Edits to a nanobody modelled against a bacterial DUF5615 protein

The target is a bacterial DUF5615 domain-containing protein, represented by a sequence that may be only one of its domains. The site lies mainly toward its C-terminus, where a strand and its flanking loops adjoin a helix. The binding effects described here come from structure-based prediction, as do the structures themselves, and none has been measured.

The target sequence is: MRILLDEDIPIRFRLHFQKEVNVETVEYRGWKGLKNGALLYAAQEHFDVLVTMDNNIPDQQPLQRFKLSVVILRAPSKRLEDLLKLMPELESILSGLQVGQAVRIYPPE

The binder, a nanobody of 126 residues, starts as: QVQLQESGGGLVQAGGSLRLSCAASGSTISSYNMGWYRQAPGKEREFVAGIDVEGSITYADSVKGRFTISRDNAKNTVYLQMNSLKPEDTAVYYCAVLRTFFLNPRYPTLQSFLYWGQGTQVTVSS

A model of the two together, with the target as the first chain:
Amino acid sequence: MRILLDEDIPIRFRLHFQKEVNVETVEYRGWKGLKNGALLYAAQEHFDVLVTMDNNIPDQQPLQRFKLSVVILRAPSKRLEDLLKLMPELESILSGLQVGQAVRIYPPE
Amino acid sequence: QVQLQESGGGLVQAGGSLRLSCAASGSTISSYNMGWYRQAPGKEREFVAGIDVEGSITYADSVKGRFTISRDNAKNTVYLQMNSLKPEDTAVYYCAVLRTFFLNPRYPTLQSFLYWGQGTQVTVSS
Repeated sequence: MRILLDEDIPIRFRLHFQKEVNVETVEYRGWKGLKNGALLYAAQEHFDVLVTMDNNIPDQQPLQRFKLSVVILRAPSKRLEDLLKLMPELESILSGLQVGQAVRIYPPE
Repeated sequence: QVQLQESGGGLVQAGGSLRLSCAASGSTISSYNMGWYRQAPGKEREFVAGIDVEGSITYADSVKGRFTISRDNAKNTVYLQMNSLKPEDTAVYYCAVLRTFFLNPRYPTLQSFLYWGQGTQVTVSS
């Protein structure tokens, strides 16, 4: 499983994955600043999943045309501690994602 | 924590309409993603419709244009308006609380739910 973290995800979020997965950032790939369509087009050849906070991607892009899935983290803020609350559910769904899916993950109660 | 009670099922002729209700207690539904699922005899439970906390709505392809999901936060209730009913809509309909919300219409048949209702029977005669 190859995971790309969008530029709106704190870089340190990468360090908190418990499962054996390959995680890279948009910044490490040199793709910072790419528009969503260009990002998805470039990422689909190297990654299986894009993790982002950009809630607009499913409305803007015909995800069925791309060879990856998009996970949208619906945290109350961009702070690492708020995003880490979503990590257990993120890791629980990774194995069940199908190509071209979009899913929103919400904080626990 | 959350208890769900479906109502509004019954026997109806093909082409008719029913409105299902899912009353919640123990917590407010405005904080949850809500969904309707159904199970016909001898078949797997299948997704029908869902509404997330942000108001995004997803329908199964088999019910698009005929069914409408809605939420009344003041009454702590989720509705499923079912129009143009067909015999193949015959099933027990369940209300559920969802932790994740899939925006595409392709839902897996097996997924983890936080809470389920007891179900309400809908029977559509030909």

Numbering is sequential along each chain and follows no antibody scheme. Of the binder's three variable loops, CDR3 runs along the target strand containing Ala102 to Arg104, while CDR1 and CDR2 approach target Tyr106. All edits are to the binder. Each variant is made from and compared with the reference, the best design up to that point, which is replaced only when a variant improves on it.

For the Asp52Gly and Phe101Tyr variant, the predicted strength of binding shrinks. In the reference, CDR2 Asp52 forms a salt bridge with target Arg104, and CDR3 Phe101 hydrogen-bonds to the same residue, backbone to backbone. Glycine removes the charge and tyrosine adds a hydroxyl to the ring. The variant cannot be placed reliably on the target, so the contribution of each edit is unclear.

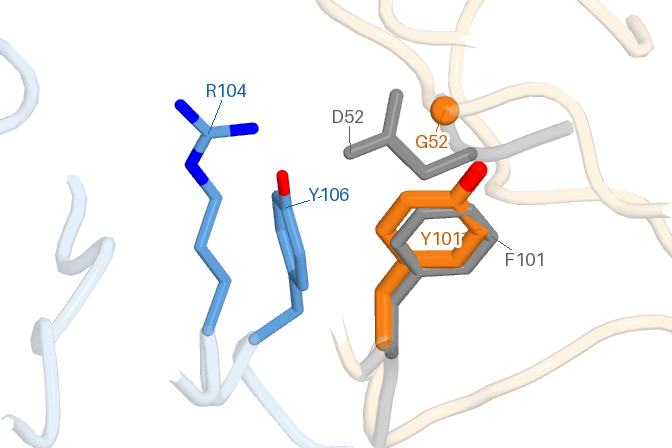
Asp52Gly and Phe101Tyr are shown near target Arg104 and Tyr106, with old side chains gray, new ones orange and target residues blue. Dashes in these pictures mark polar contacts in a single prediction; the text follows the consensus of the predictions, so the two can differ.

On this prediction, Thr100Leu with Thr109Gly would make binding weaker. Both lie in CDR3, where Thr100 rests against Glu89 of the target helix and Thr109 makes no lasting contact. No dependable arrangement of the complex emerges. A larger, nonpolar leucine may suit the acidic neighbour poorly, or glycine may loosen the loop.

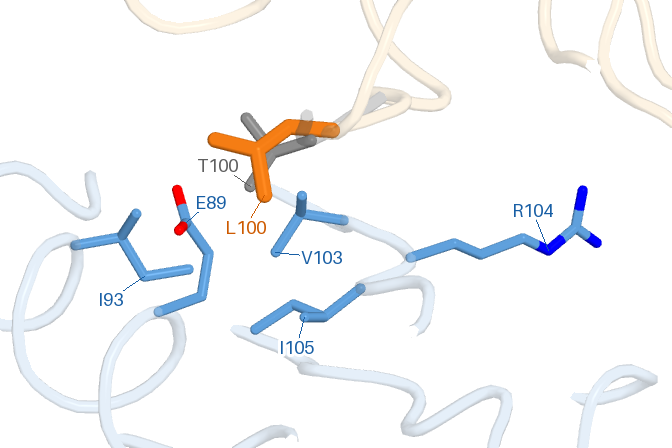
Thr100Leu is shown with target Glu89, Ile93, Val103, Arg104 and Ile105.

The edits Ser56Asp and Arg106Phe leave the binder's modelled hold on the target about the same. In CDR2, the hydrogen bond from Ser56 to target Arg104 becomes a salt bridge, while CDR3 position 106 has no persistent contact with either side chain. The new charge pair brings no net gain, perhaps because binder Asp52 already pairs with that arginine. The edits are not kept.

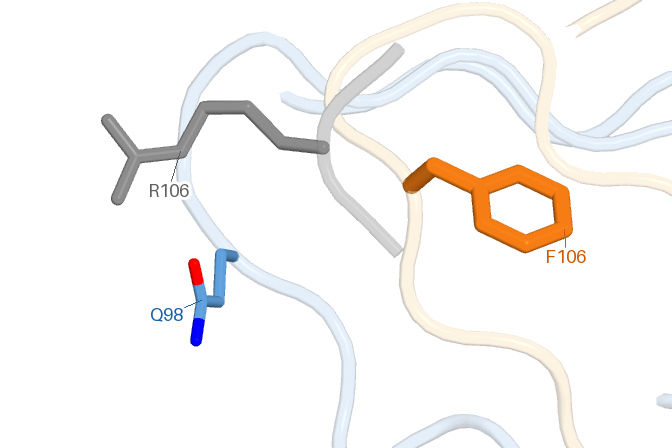
Arg106Phe is shown with target Gln98.

The Phe101Ile and Tyr115His variant is predicted to bind far less tightly than the reference. Phe101 contacts target Arg104 through its backbone, and Tyr115, at the end of CDR3, only grazes target Glu109. The model finds no convincing placement for the variant. These contacts do not explain so large a loss, although the aromatic rings might help shape the loop.

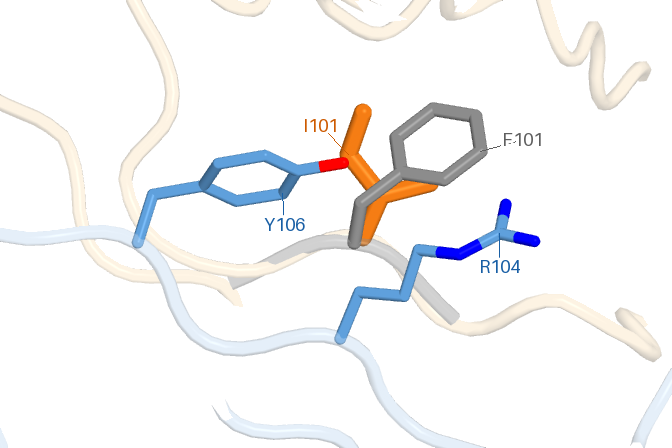
Phe101Ile is shown with target Arg104 and Tyr106.

Built from the reference, the Thr28Ile and Asn33Pro variant is predicted to be much the stronger binder. Both edits are in CDR1. Position 28 stays clear of the target, whereas Pro33 lies against target Tyr106 as asparagine did, and binder Tyr32 now joins it there. Proline offers a nonpolar surface to the aromatic ring and restricts the backbone, which may settle the loop, though Ile28 could also contribute. This variant becomes the reference.

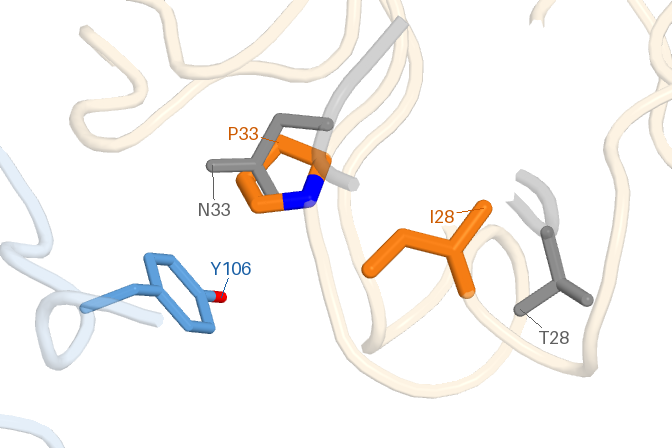
Asn33Pro and Thr28Ile are shown with target Tyr106.

With Arg99Val and Leu103Gly made in CDR3, the computed outcome for binding is a large decline. Arg99 lies against target Glu89 and Pro108, and Leu103 against target Pro58, Ala102 and Arg104. Valine and glycine keep the backbone-to-backbone hydrogen bonds, to target Tyr106 and Ala102 respectively, but lose this packing. Binder Glu54 also disengages from target Arg104 and Tyr106. Backbone pairing alone appears insufficient without the side chains that cover the surrounding surface.

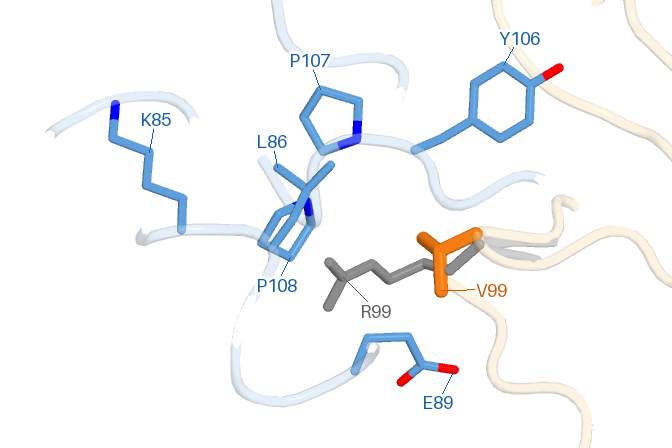
Arg99Val is shown with target Lys85, Leu86, Glu89, Tyr106, Pro107 and Pro108.

For the Asp52Thr and Phe102Trp variant, predicted binding strength falls. Neutral threonine gives up the salt bridge to target Arg104. In CDR3, Phe102 touches target Gln101 and Val103, whereas the larger tryptophan meets target Ile93, Leu97 and Val103. Binder Thr100 gains contact with target Ile105, but binder Asn104 loses its hydrogen bonds to the backbone of target Gly100 and Ala102. The added hydrophobic contact seems not to repay the polar losses.

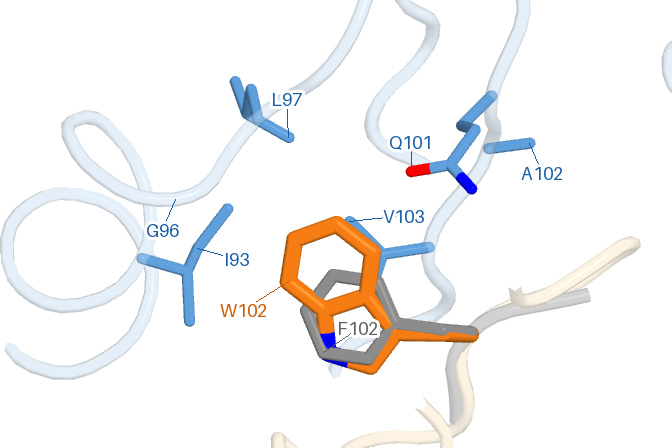
Phe102Trp is shown with target Ile93, Gly96, Leu97, Gln101, Ala102 and Val103.

According to the model, Tyr32Asn with Glu54Gln would weaken binding. Tyr32 packs against target Tyr106 and hydrogen-bonds to the backbone of target Pro107, while the smaller asparagine only brushes target Glu109. In CDR2, Glu54 forms salt bridges with target Arg74 and Arg104 and hydrogen bonds with target Asn55 and Tyr106. Glutamine still touches target Arg104 and bonds to Tyr106, but cannot pair charges. Either the missing ring or the missing charge could account for the decline.

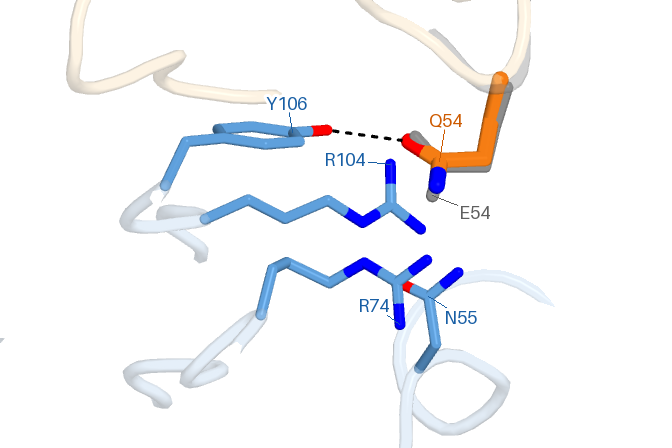
Glu54Gln is shown with target Asn55, Arg74, Arg104 and Tyr106.

The edits Pro33Asn and Glu54Asp make the modelled hold on the target far looser. One removes the proline from target Tyr106, and the other shortens the acid that spans target Arg74 and Arg104. The complex no longer takes a well-defined form. Since the starting design does so with Asn33, the shorter reach of aspartate may add to the cost of losing proline.

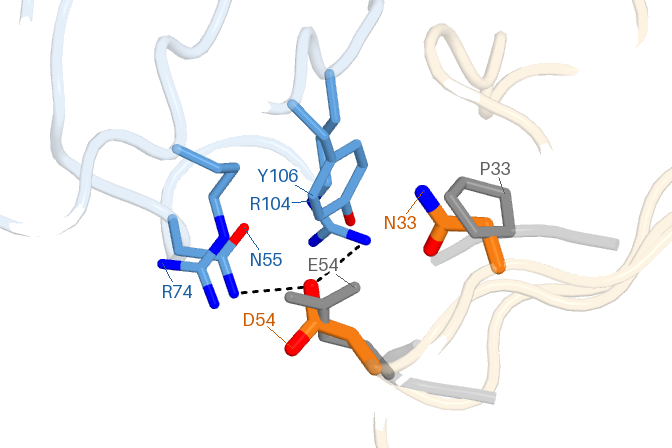
Glu54Asp and Pro33Asn are shown with target Asn55, Arg74, Arg104 and Tyr106.

The Asp52Glu and Tyr115Ala variant is expected to bind less tightly than the reference. Glu52 keeps the salt bridge to target Arg104 and also reaches target Tyr106, but binder Glu54 loses its contacts with both. The longer acid may therefore simply displace its neighbour. Alanine meanwhile removes the hydrogen bond that Tyr115 makes to target Glu109 in this reference.

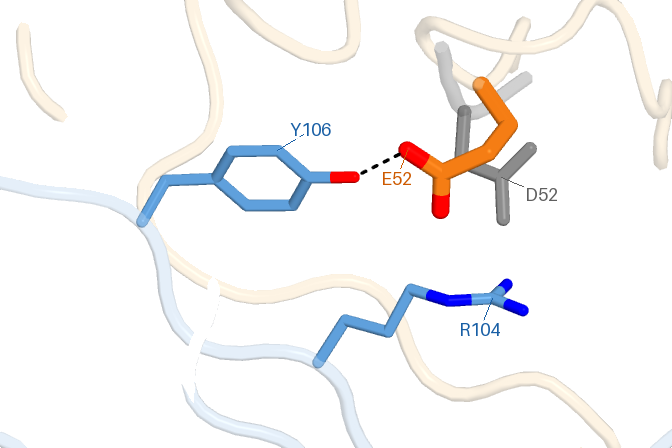
Asp52Glu is shown with target Arg104 and Tyr106.

Derived from the same reference, the Arg99Lys and Tyr115Val variant is predicted to be neither clearly stronger nor weaker. Lysine exchanges arginine's packing against target Glu89 and Pro108 for a salt bridge with Glu89, and keeps the backbone pairing with target Tyr106. Valine loses the hydrogen bond to target Glu109. Unless the effects cancel, this suggests that either long, basic residue serves at position 99 and that the Tyr115 bond is dispensable. Neither edit is carried forward.

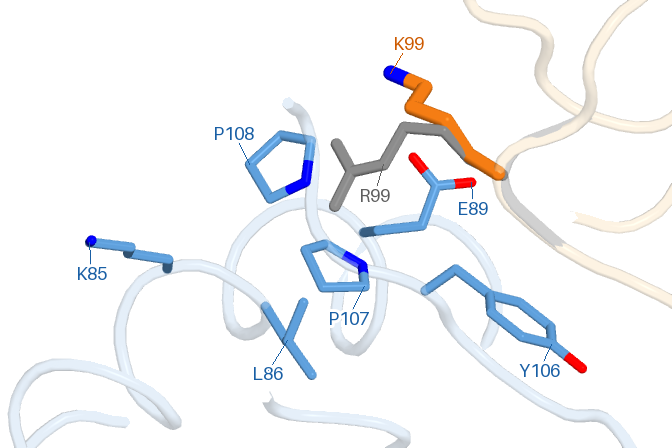
Arg99Lys is shown with target Lys85, Leu86, Glu89, Tyr106, Pro107 and Pro108.

When Phe101Val and Ser112Pro are introduced, the computed outcome for binding is a decline. Valine preserves the backbone bond to target Arg104. Proline, lacking a hydroxyl, merely rests against target Glu89 where CDR3 Ser112 made a hydrogen bond. Binder Thr100 switches to hydrogen bonding with that glutamate, while binder Glu54 and Asn104 lose packing against target Arg104 and Gln101 respectively. These scattered shifts suggest a slightly different seating of the loops, which either edit could cause.

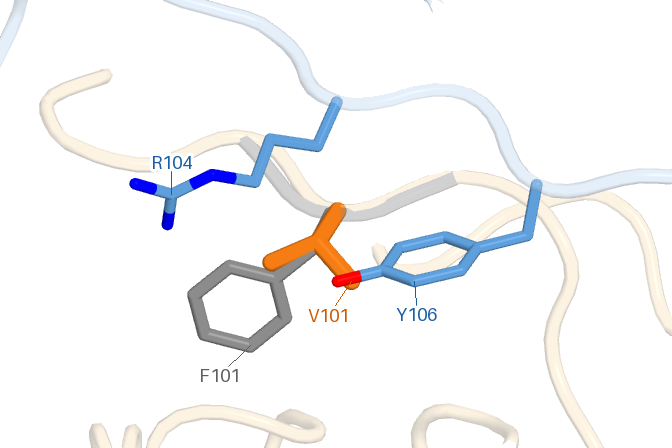
Phe101Val is shown with target Arg104 and Tyr106.

For the Tyr32Leu and Glu54Thr variant, the predicted strength of binding drops. Leucine still contacts target Tyr106 but cannot replace the hydrogen bond to the backbone of target Pro107. Short, neutral threonine makes only a hydrogen bond to target Arg104 in place of the glutamate's salt bridges and wider network. Binder Asp52 picks up contact with target Tyr106, apparently without making up the difference.

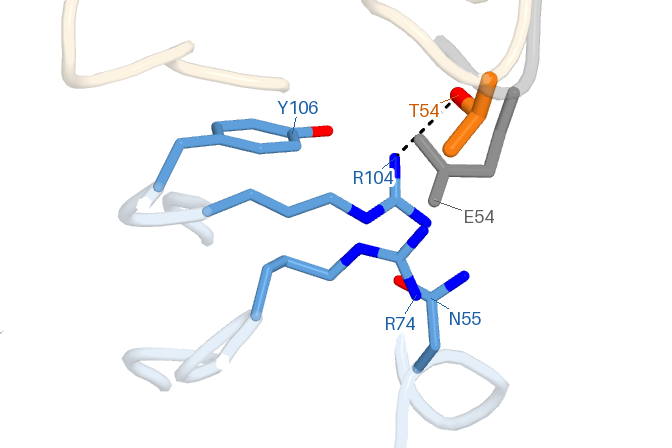
Glu54Thr is shown with target Asn55, Arg74, Arg104 and Tyr106.

On this prediction, Phe101Ile with Leu103Ile would make binding weaker. Both isoleucines keep their predecessors' contacts, including the packing of position 103 against target Pro58, Ala102 and Arg104. The loss appears in CDR2, where Glu54 parts from target Arg104 and Tyr106. Side chains that branch next to the backbone may alter how CDR3 sits, though the local contacts do not establish this.

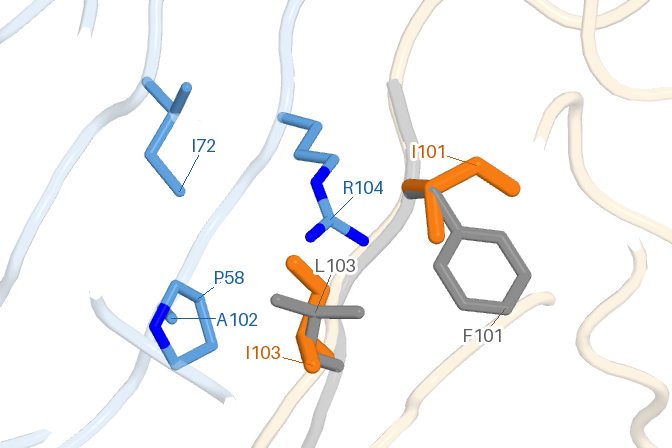
Leu103Ile and Phe101Ile are shown with target Pro58, Ile72, Ala102 and Arg104.

The edits Asp52Thr and Phe101Met leave the modelled hold much looser. They remove an acid that pairs with target Arg104 and put a flexible chain in place of the ring at position 101. No reliable complex is obtained. Asp52Thr still allowed one alongside Phe102Trp, which hints that the phenylalanine at 101 matters beyond its backbone bond to that arginine.

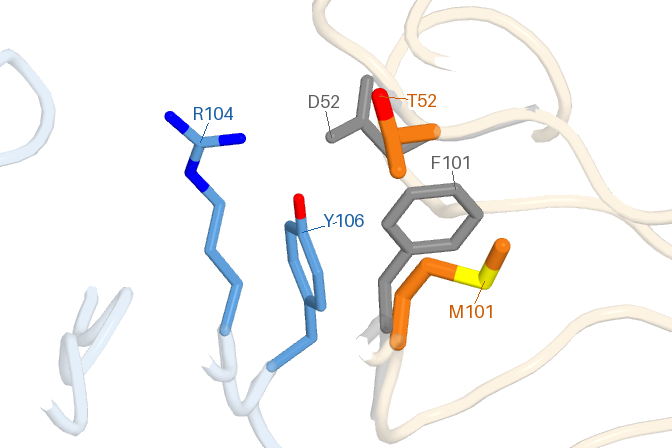
Phe101Met and Asp52Thr are shown with target Arg104 and Tyr106.

The Arg99Ala and Leu114Asp variant is predicted to bind far less tightly than the reference. Alanine removes the long side chain lying against target Glu89 and Pro108, and aspartate puts a negative charge where CDR3 Leu114 skims target Glu109. The binder's position becomes uncertain, so lost packing and charge repulsion are plausible but unconfirmed causes.

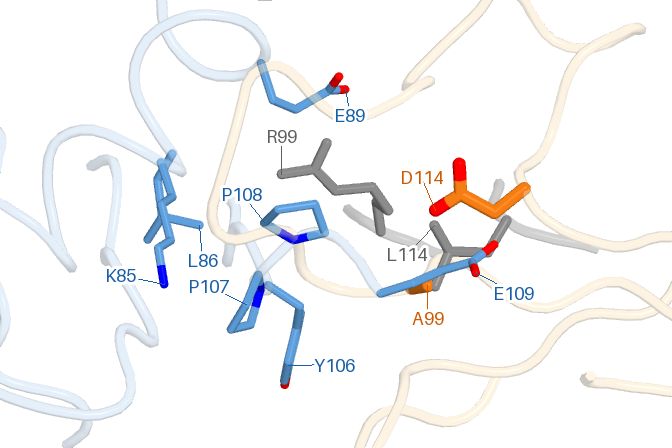
Arg99Ala and Leu114Asp are shown on the earlier design's pose, with target Lys85, Leu86, Glu89 and Tyr106 through Glu109.

Made from the reference, the Val53Pro and Thr58Val variant is the stronger binder in the prediction. Both edits are in CDR2. Proline retains valine's contact with target Tyr106, and position 58 has no stable contact before or after. Binder Glu54 gains packing against target Asn55, as does binder Tyr107 against target Gln98. Proline may hold the adjacent glutamate in a favorable position, although its effect cannot be separated from that of Val58. This variant becomes the reference.

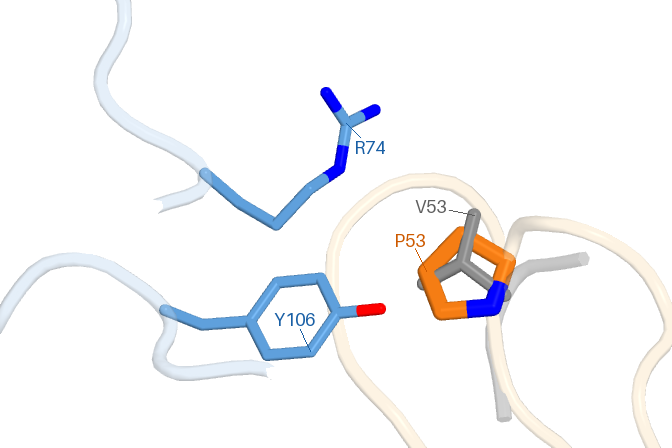
Val53Pro is shown with target Arg74 and Tyr106.

With Ser31Arg and Tyr107Gly, the computed outcome for binding is an improvement. In CDR1, arginine only grazes target Tyr106, as serine did. In CDR3, glycine gives up the tyrosine's hydrogen bond and packing with target Gln98, while binder Leu114 comes to rest on target Pro108. The contacts do not readily explain the gain, though glycine may let the loop relax, or arginine may favor the nearby acidic end of the target. Both edits pass into the reference.

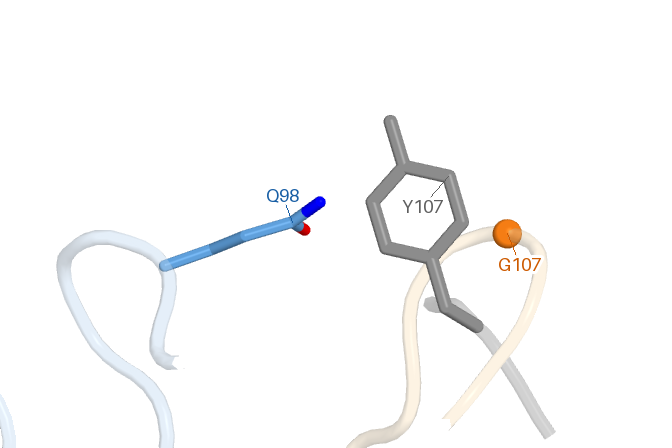
Tyr107Gly is shown with target Gln98.

For the Leu103Asp and Pro105Ala variant, predicted binding strength shrinks. Aspartate adds a hydrogen bond to the backbone of target Ala102 and touches target Gln101, but abandons leucine's packing against target Pro58 and Arg104. Alanine loses the faint contact of CDR3 Pro105 with target Gln101. Binder Asp52 loses its salt bridge, and binder Glu54 leaves target Asn55. New polar contacts, including a salt bridge from binder Arg31 to target Glu109, seem not to compensate, consistent with a preference for a nonpolar side chain at 103.

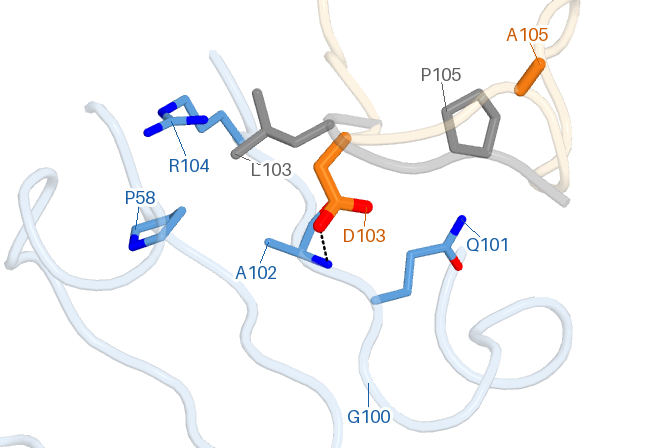
Leu103Asp and Pro105Ala are shown with target Pro58, Gly100, Gln101, Ala102 and Arg104.

The best design overall carries Thr28Ile, Ser31Arg, Asn33Pro, Val53Pro, Thr58Val and Tyr107Gly. It is predicted to bind far better than the starting design, and its interface is modelled with confidence.

Its sequence is: QVQLQESGGGLVQAGGSLRLSCAASGSIISRYPMGWYRQAPGKEREFVAGIDPEGSIVYADSVKGRFTISRDNAKNTVYLQMNSLKPEDTAVYYCAVLRTFFLNPRGPTLQSFLYWGQGTQVTVSS

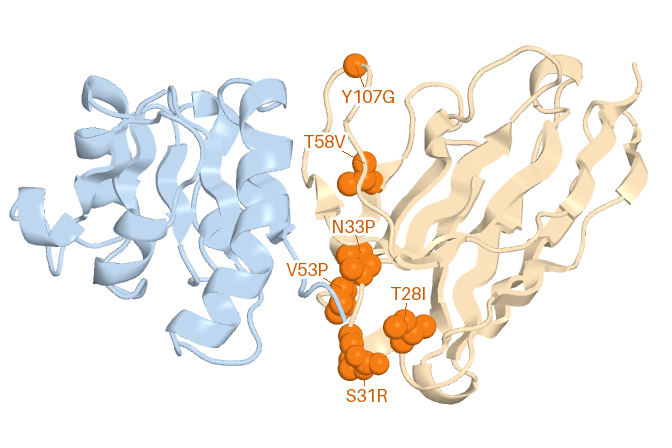
The final complex is shown with the target pale blue, the binder pale orange and the side chains that differ from the start as orange spheres.

Because the edits come in pairs, preferences at single positions remain inferences. The predictions favor a binder whose CDR3 pairs with the target backbone, through positions 99, 101 and 103 to target Tyr106, Arg104 and Ala102. That pairing is best supported by a long, basic side chain at 99, phenylalanines at 101 and 102, leucine at 103 and asparagine at 104, with small hydroxyl-bearing residues at 100 and 112 facing target Glu89. The basic patch of target Arg74 and Arg104 calls for acids of particular lengths, aspartate at binder position 52 and glutamate at 54. Around target Tyr106, the predictions favor the rings of binder Tyr32, Pro33 and Pro53.

The same predictions argue against neutralizing or resizing those acids, replacing Phe101, cutting back the side chains at 99 and 103, or placing an acid at 103 or 114. They also give little reason to pursue added contacts for their own sake. What they favor is an intact core of backbone bonds and charge pairs, with edits at its margins that may help the loops sit against the target.